The binder covers a mostly helical surface of a bacterial ECF-subfamily RNA polymerase sigma-24 subunit, where nonpolar side chains lie among lysines and beside a short polar stretch. The binder itself is a 79-residue miniprotein.

Target sequence: MREEILFLAYKPLLFKYLKMLYIPEIDFEDFKQEGEIALLEVLRRYDSQKGNLSGYVKKALYYRLLRIREKLKGKDLYLEGNNVSYEAFEEEIMIKFIDFSKLSKREKQIIILIFYSRHSEREVAKYLGISRSSVKIYKKRALNKLKN

Starting binder: ENLIIANAEDAKEFMEYYEPETLEMAKARLEVVREAQEQLEEFLKNNPDSPKVEKYKELLEVLKKYEKALEEEIKELEQ

Structure prediction before any mutation:
Amino acid sequence: MREEILFLAYKPLLFKYLKMLYIPEIDFEDFKQEGEIALLEVLRRYDSQKGNLSGYVKKALYYRLLRIREKLKGKDLYLEGNNVSYEAFEEEIMIKFIDFSKLSKREKQIIILIFYSRHSEREVAKYLGISRSSVKIYKKRALNKLKN
Amino acid sequence: ENLIIANAEDAKEFMEYYEPETLEMAKARLEVVREAQEQLEEFLKNNPDSPKVEKYKELLEVLKKYEKALEEEIKELEQ
Repeated sequence: MREEILFLAYKPLLFKYLKMLYIPEIDFEDFKQEGEIALLEVLRRYDSQKGNLSGYVKKALYYRLLRIREKLKGKDLYLEGNNVSYEAFEEEIMIKFIDFSKLSKREKQIIILIFYSRHSEREVAKYLGISRSSVKIYKKRALNKLKN
Repeated sequence: ENLIIANAEDAKEFMEYYEPETLEMAKARLEVVREAQEQLEEFLKNNPDSPKVEKYKELLEVLKKYEKALEEEIKELEQ
């Protein structure tokens, strides 16, 4: 099986883990880019004599993403003191026309996961541990707040 | 044995949907599901008395359902 086919086939798993592990303190595009590199490295290191591919990729990719997140989190923690990194991150992902300060914590998470990270409502429900109906309700509330 | 997918939990997680999925990603997933089935079929042919036979027959039925789901998704993406 060619490396290119396996990479494309395991991208959904990568994106699942990116969504699960994402936190606002890090840059999502950096996390995604590092995650794609990590997926390639995991596939290249796979030894078929040590177990099945899916079990290996699942474990190896998850642990690499945890380390990547901690690396990226630490990178921004003390750049300008006093938690300015978090405020700057919000400003980077907020377009001039979107005011995340109007949104509850849950509404903000849902808007980021659906519209910036391109997750389905089903996936968001799984990641947040709430029903799909709740995701729809939060999404609707958030969009109504943003219209005004 | 060198199985791509060896249990139902890993098969389920492999099949979890990500939006937006591209035609290339769906075709790649279909290739992997088909290869996994071929590996299981070869195992069952060569190891009829293995204690894993029942487990792998059940897994094969799950993967056949996933294969059909991917084929339908690809048809939709090609439209």

Every structure and binding outcome here comes from computation, with no experiment behind it. Each mutant adds swaps to the current lead, the best binder so far, which at first is the starting design.

The first mutant combines A6T and F14W. Binder Ala6 rests on target Asn52, while Phe14, in the binder's first helix, lies against target Ala9 and Tyr10. The mutant ranks far worse. Thr6 adds a hydrogen bond to target Asn52, and Trp14 keeps target Tyr10 but trades Ala9 for a hydrogen bond to Ser54. Binder Ile4 loses a hydrogen bond to that serine, and binder Tyr18 leaves target Phe15 and Lys19. The larger ring may disturb the fit, although Thr6 could share the blame.

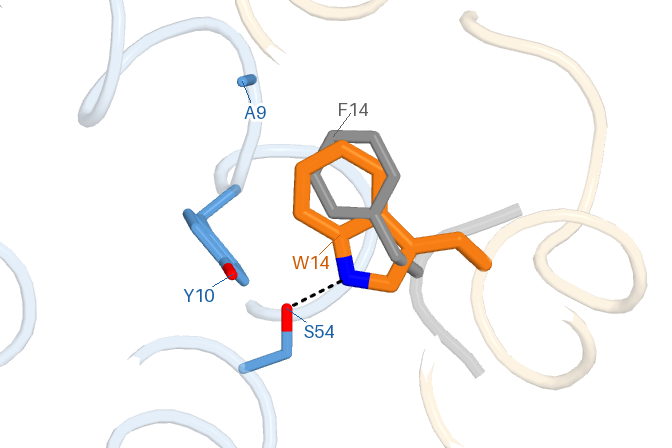
F14W beside target Ala9, Tyr10 and Ser54, with the old binder laid onto the new pose, the old side chain gray, the new one orange and target residues blue. Throughout, dashed lines are the polar contacts of just the one model drawn; some don't hold up in repeat predictions, and the text doesn't count them.

Next come A6L, again at the contact with target Asn52, and E16D, at a loop glutamate that forms a salt bridge with target Lys16. This pair is predicted to bind far worse. Leu6 still touches the asparagine, but Asp16 has no steady partner, perhaps because it is a carbon shorter. Binder Asp10 also loses its salt bridge, and binder Leu3 its backbone hydrogen bond.

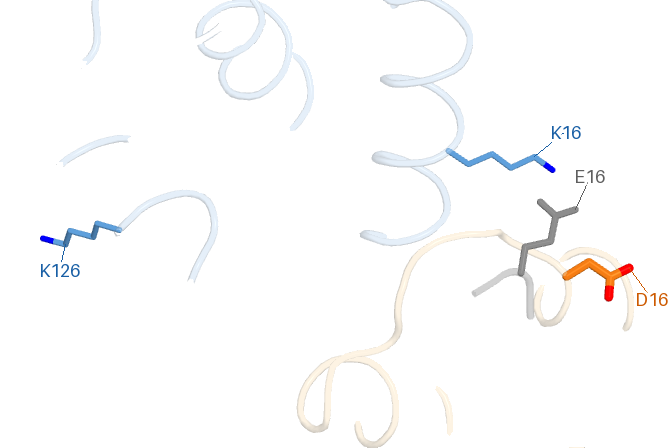
E16D with target Lys16 and Lys126.

D10L replaces a first-helix aspartate that touches target Ser54 and pairs with Lys58, while E19R changes a loop residue with no steady target contact. The result ranks far worse, and the binder cannot be placed reliably. Leucine cannot answer the lysine's charge, which is a plausible cause, though the charge reversal at position 19 may also matter.

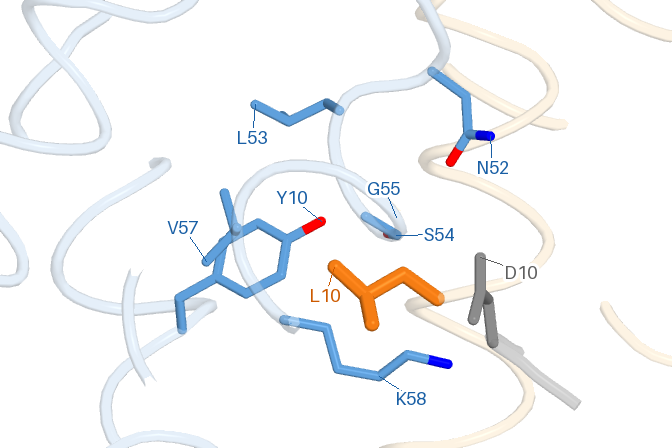
D10L laid onto the earlier pose, near target Ser54, Gly55 and Lys58.

P20G alters a loop proline with no lasting target contact, and E31I a second-helix glutamate lying against target Ile5. This mutant ranks better and becomes the current lead, so both swaps carry forward. Gly20 remains out of contact, Ile31 keeps the same neighbor, and binder Glu13 now reaches target Leu13 and Tyr17. A nonpolar side chain probably suits target Ile5 better than a charged one, but a more flexible loop could contribute too.

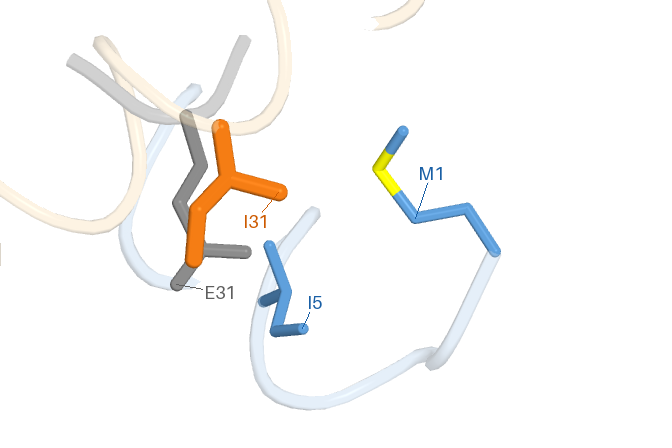
E31I beside target Met1 and Ile5.

L3F and D10N follow. Binder Leu3 makes a backbone hydrogen bond with target Leu53, and Asp10 now bonds to the backbone of target Gly55 as well as engaging Ser54 and Lys58. Predicted binding is far worse, with no dependable pose. Asparagine keeps aspartate's shape without its charge, which suggests that the charge matters, although Phe3 confounds the comparison.

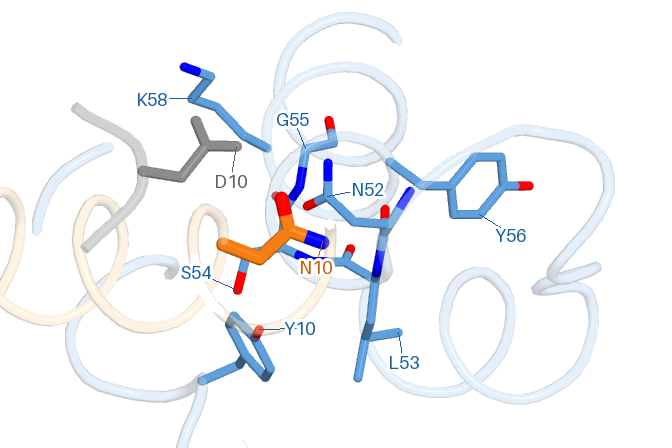
D10N on the earlier pose, with target Ser54, Gly55 and Lys58.

Another mutant changes the same aspartate through D10T and adds A28L, where a second-helix alanine nestles against target Ile5, Leu8 and Ala9. It ranks far worse, and no trustworthy complex emerges. Threonine cannot form the salt bridge, and leucine may be too large for the alanine's space.

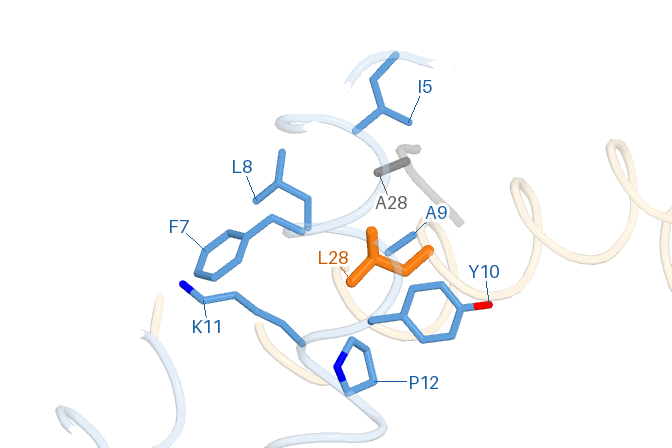
A28L on the earlier pose, among target Ile5, Leu8 and Ala9.

A28W revisits that alanine, together with E35S at a glutamate touching target Met1. The design is predicted to bind far worse. Its placement is uncertain, so new contacts cannot be read, but tryptophan could well hold apart helices that alanine lets approach closely.

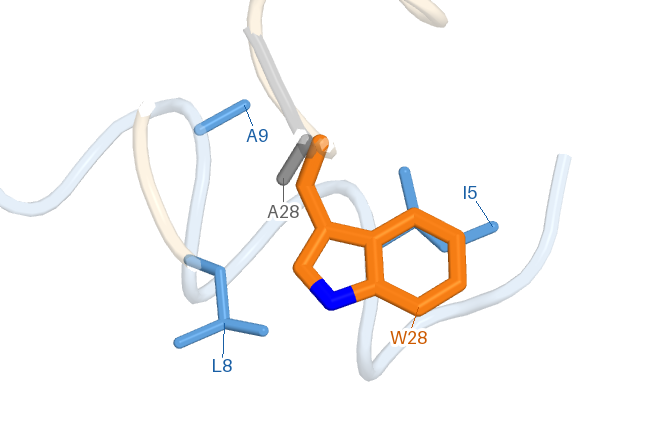
A28W overlaid on the earlier pose, facing target Ile5, Leu8 and Ala9.

N2L replaces an asparagine that hydrogen-bonds to target Ser48, and V32Y a valine lying on target Met1 and Ala9. Together they rank far worse, leaving the binding pose unresolved. Leucine's side chain cannot hydrogen-bond, and tyrosine may crowd the closely fitted second helix.

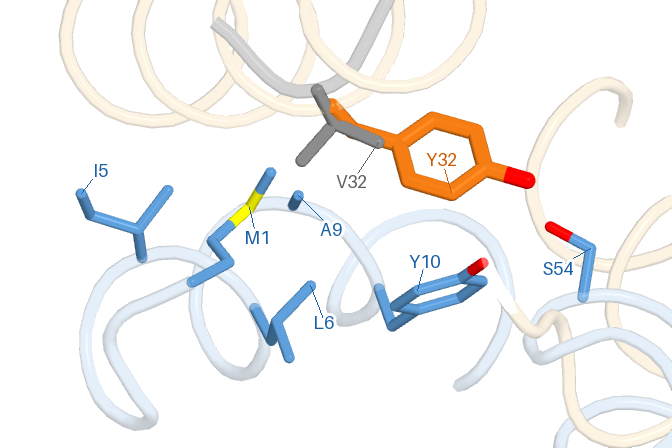
V32Y on the earlier pose, near target Met1, Ile5, Leu6 and Ala9.

R29Q and E35L both lie in the second helix, where Arg29 touches target Ala9 and Glu35 touches target Met1. The mutant ranks far worse and has no convincing docked position. The old contacts do not explain so large a drop.

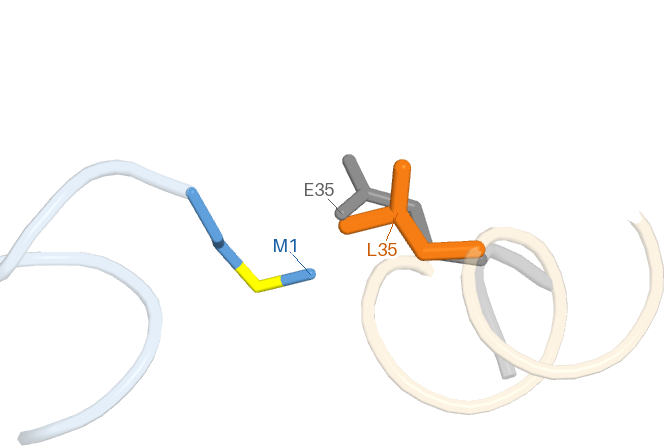
E35L on the earlier pose, beside target Met1.

L3Q changes the residue whose backbone pairs with target Leu53, while E16A changes a salt-bridge partner of target Lys16. Binding is predicted to be far worse, and the pose is unreliable. Glutamine can in principle keep a backbone bond, so the missing acid at position 16 is the more natural suspect.

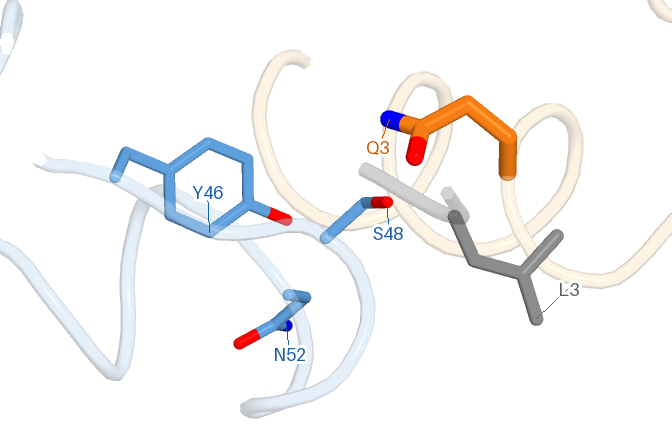
L3Q with target Tyr46, Ser48 and Asn52.

D10T and E13A replace first-helix acids that both pair with target Lys58. Binder Glu13 also meets target Leu13, Lys16 and Tyr17. This combination ranks far worse, again without a credible pose. Removing negative charge opposite the lysines is the likely cost, though neither swap is tested alone.

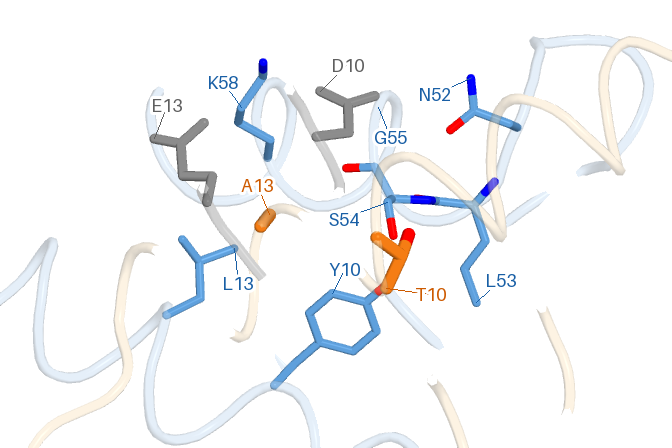
D10T and E13A on the earlier pose, near target Leu13, Ser54, Gly55 and Lys58.

M25E alters a second-helix methionine spread over target Lys11, Pro12 and Phe15, and E35L returns to the contact with target Met1. The pair is predicted to bind far worse. Glu25 forms a salt bridge with target Lys11 and touches Leu8, but gives up Pro12 and Phe15, while Leu35 stays on target Met1. The new charge pair may not repay the lost nonpolar packing, although every mutant lacking Glu35 has also fared badly.

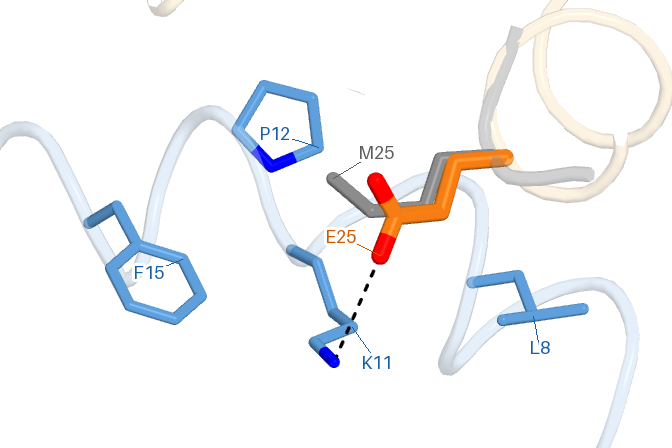
M25E among target Leu8, Lys11, Pro12 and Phe15.

I5F and Y17E both fall in binder loops. Binder Ile5 only grazes target Asn52 and Ser54, and binder Tyr17 has no steady partner. The mutant ranks better, and both swaps join the current lead. Phe5 settles against target Ser54, Glu17 makes no stable contact, and binder Glu13 gains a salt bridge with target Lys96. The ring may cover the surface more fully, or the added negative charge may suit the target's lysines.

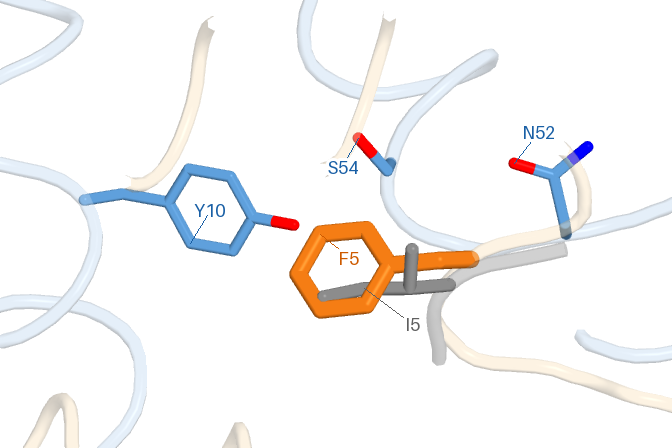
I5F near target Tyr10, Asn52 and Ser54.

I4V trims a residue that rests on target Leu53 and pairs through its backbone with Ser54. Its companion, E13F, replaces the glutamate now bridging target Lys16, Lys58 and Lys96. This design is predicted to bind worse. Val4 keeps the backbone bond but loses the packing. Phe13 lies against target Leu13, Lys16, Tyr17 and Lys58, yet it cannot reproduce the salt bridges or the hydrogen bond to the tyrosine. Losses at either position could explain the decline.

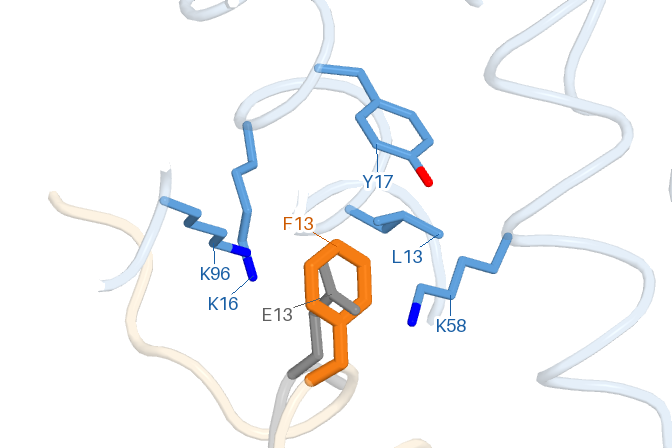
E13F with target Leu13, Lys16, Tyr17, Lys58 and Lys96.

L3M, at the backbone link to target Leu53, comes with N7D, at a loop position without steady contact. The mutant ranks worse. Met3 only brushes target Asn52 and Leu53, and Asp7 finds no partner. Despite some gains nearby, binder Ala6 leaves target Asn52, and binder Glu13 loses target Leu13 and Lys16, suggesting a shifted fit.

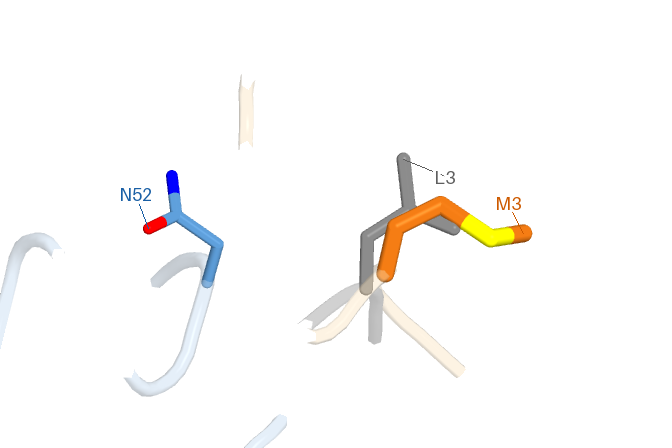
L3M beside target Asn52.

N7D appears again with E72K, in the third helix, and neither original residue steadily touches the target. Predicted binding is worse. The new side chains also stay out of contact, but the backbone bond to target Leu53 moves from binder Leu3 to Ile4. Binder Ala6 and Glu13 again lose packing, so the shared Asp7 may be unsettling the loop indirectly.

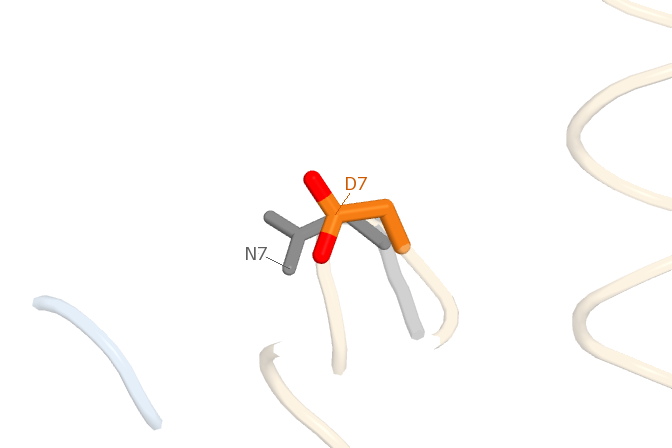
N7D, with the old binder laid onto the new pose and no target residue close enough to draw.

E1Q and E71L replace glutamates at the binder's N terminus and in its third helix, neither in steady contact with the target. The mutant ranks about the same, and the current lead stays. Binder Asp10 gains a hydrogen bond to target Ser54, but neither new residue engages the target, which probably explains the indifference.

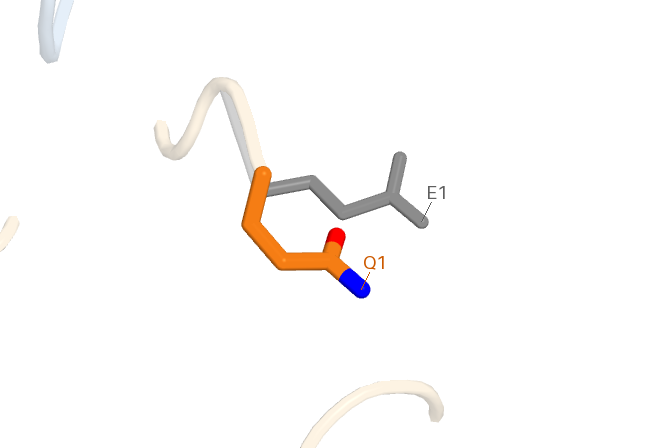
E1Q, with no target residue near enough to show.

The best design overall carries I5F, Y17E, P20G and E31I. It is predicted to bind far better than the start, with a confidently modelled interface.

Final binder: ENLIFANAEDAKEFMEEYEGETLEMAKARLIVVREAQEQLEEFLKNNPDSPKVEKYKELLEVLKKYEKALEEEIKELEQ

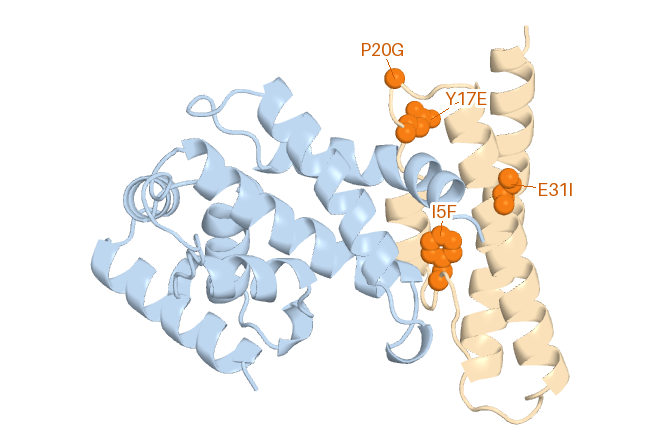
The final complex, with the target pale blue, the binder pale orange and side chains that differ from the start as orange spheres.

Because the swaps come in pairs, what this target wants at any single position remains an inference. The predictions favor an N-terminal loop in which binder Leu3 and Ile4 pair through their backbones with target Leu53 and Ser54, with an aromatic Phe5 and a small Ala6 alongside. They also favor acids facing the target's lysines: binder Asp10 toward Lys58, Glu13 among Lys16, Lys58 and Lys96, and Glu16 toward Lys16. Against the target's first helix, they prefer well-fitted nonpolar side chains, namely binder Phe14, Met25, Ala28, Ile31 and Val32, with Arg29 and Glu35 left in place.

The predictions argue against neutralizing or shortening the interface acids, adding bulk at binder positions 14, 28 or 32, and placing negative charge at positions 7 or 25.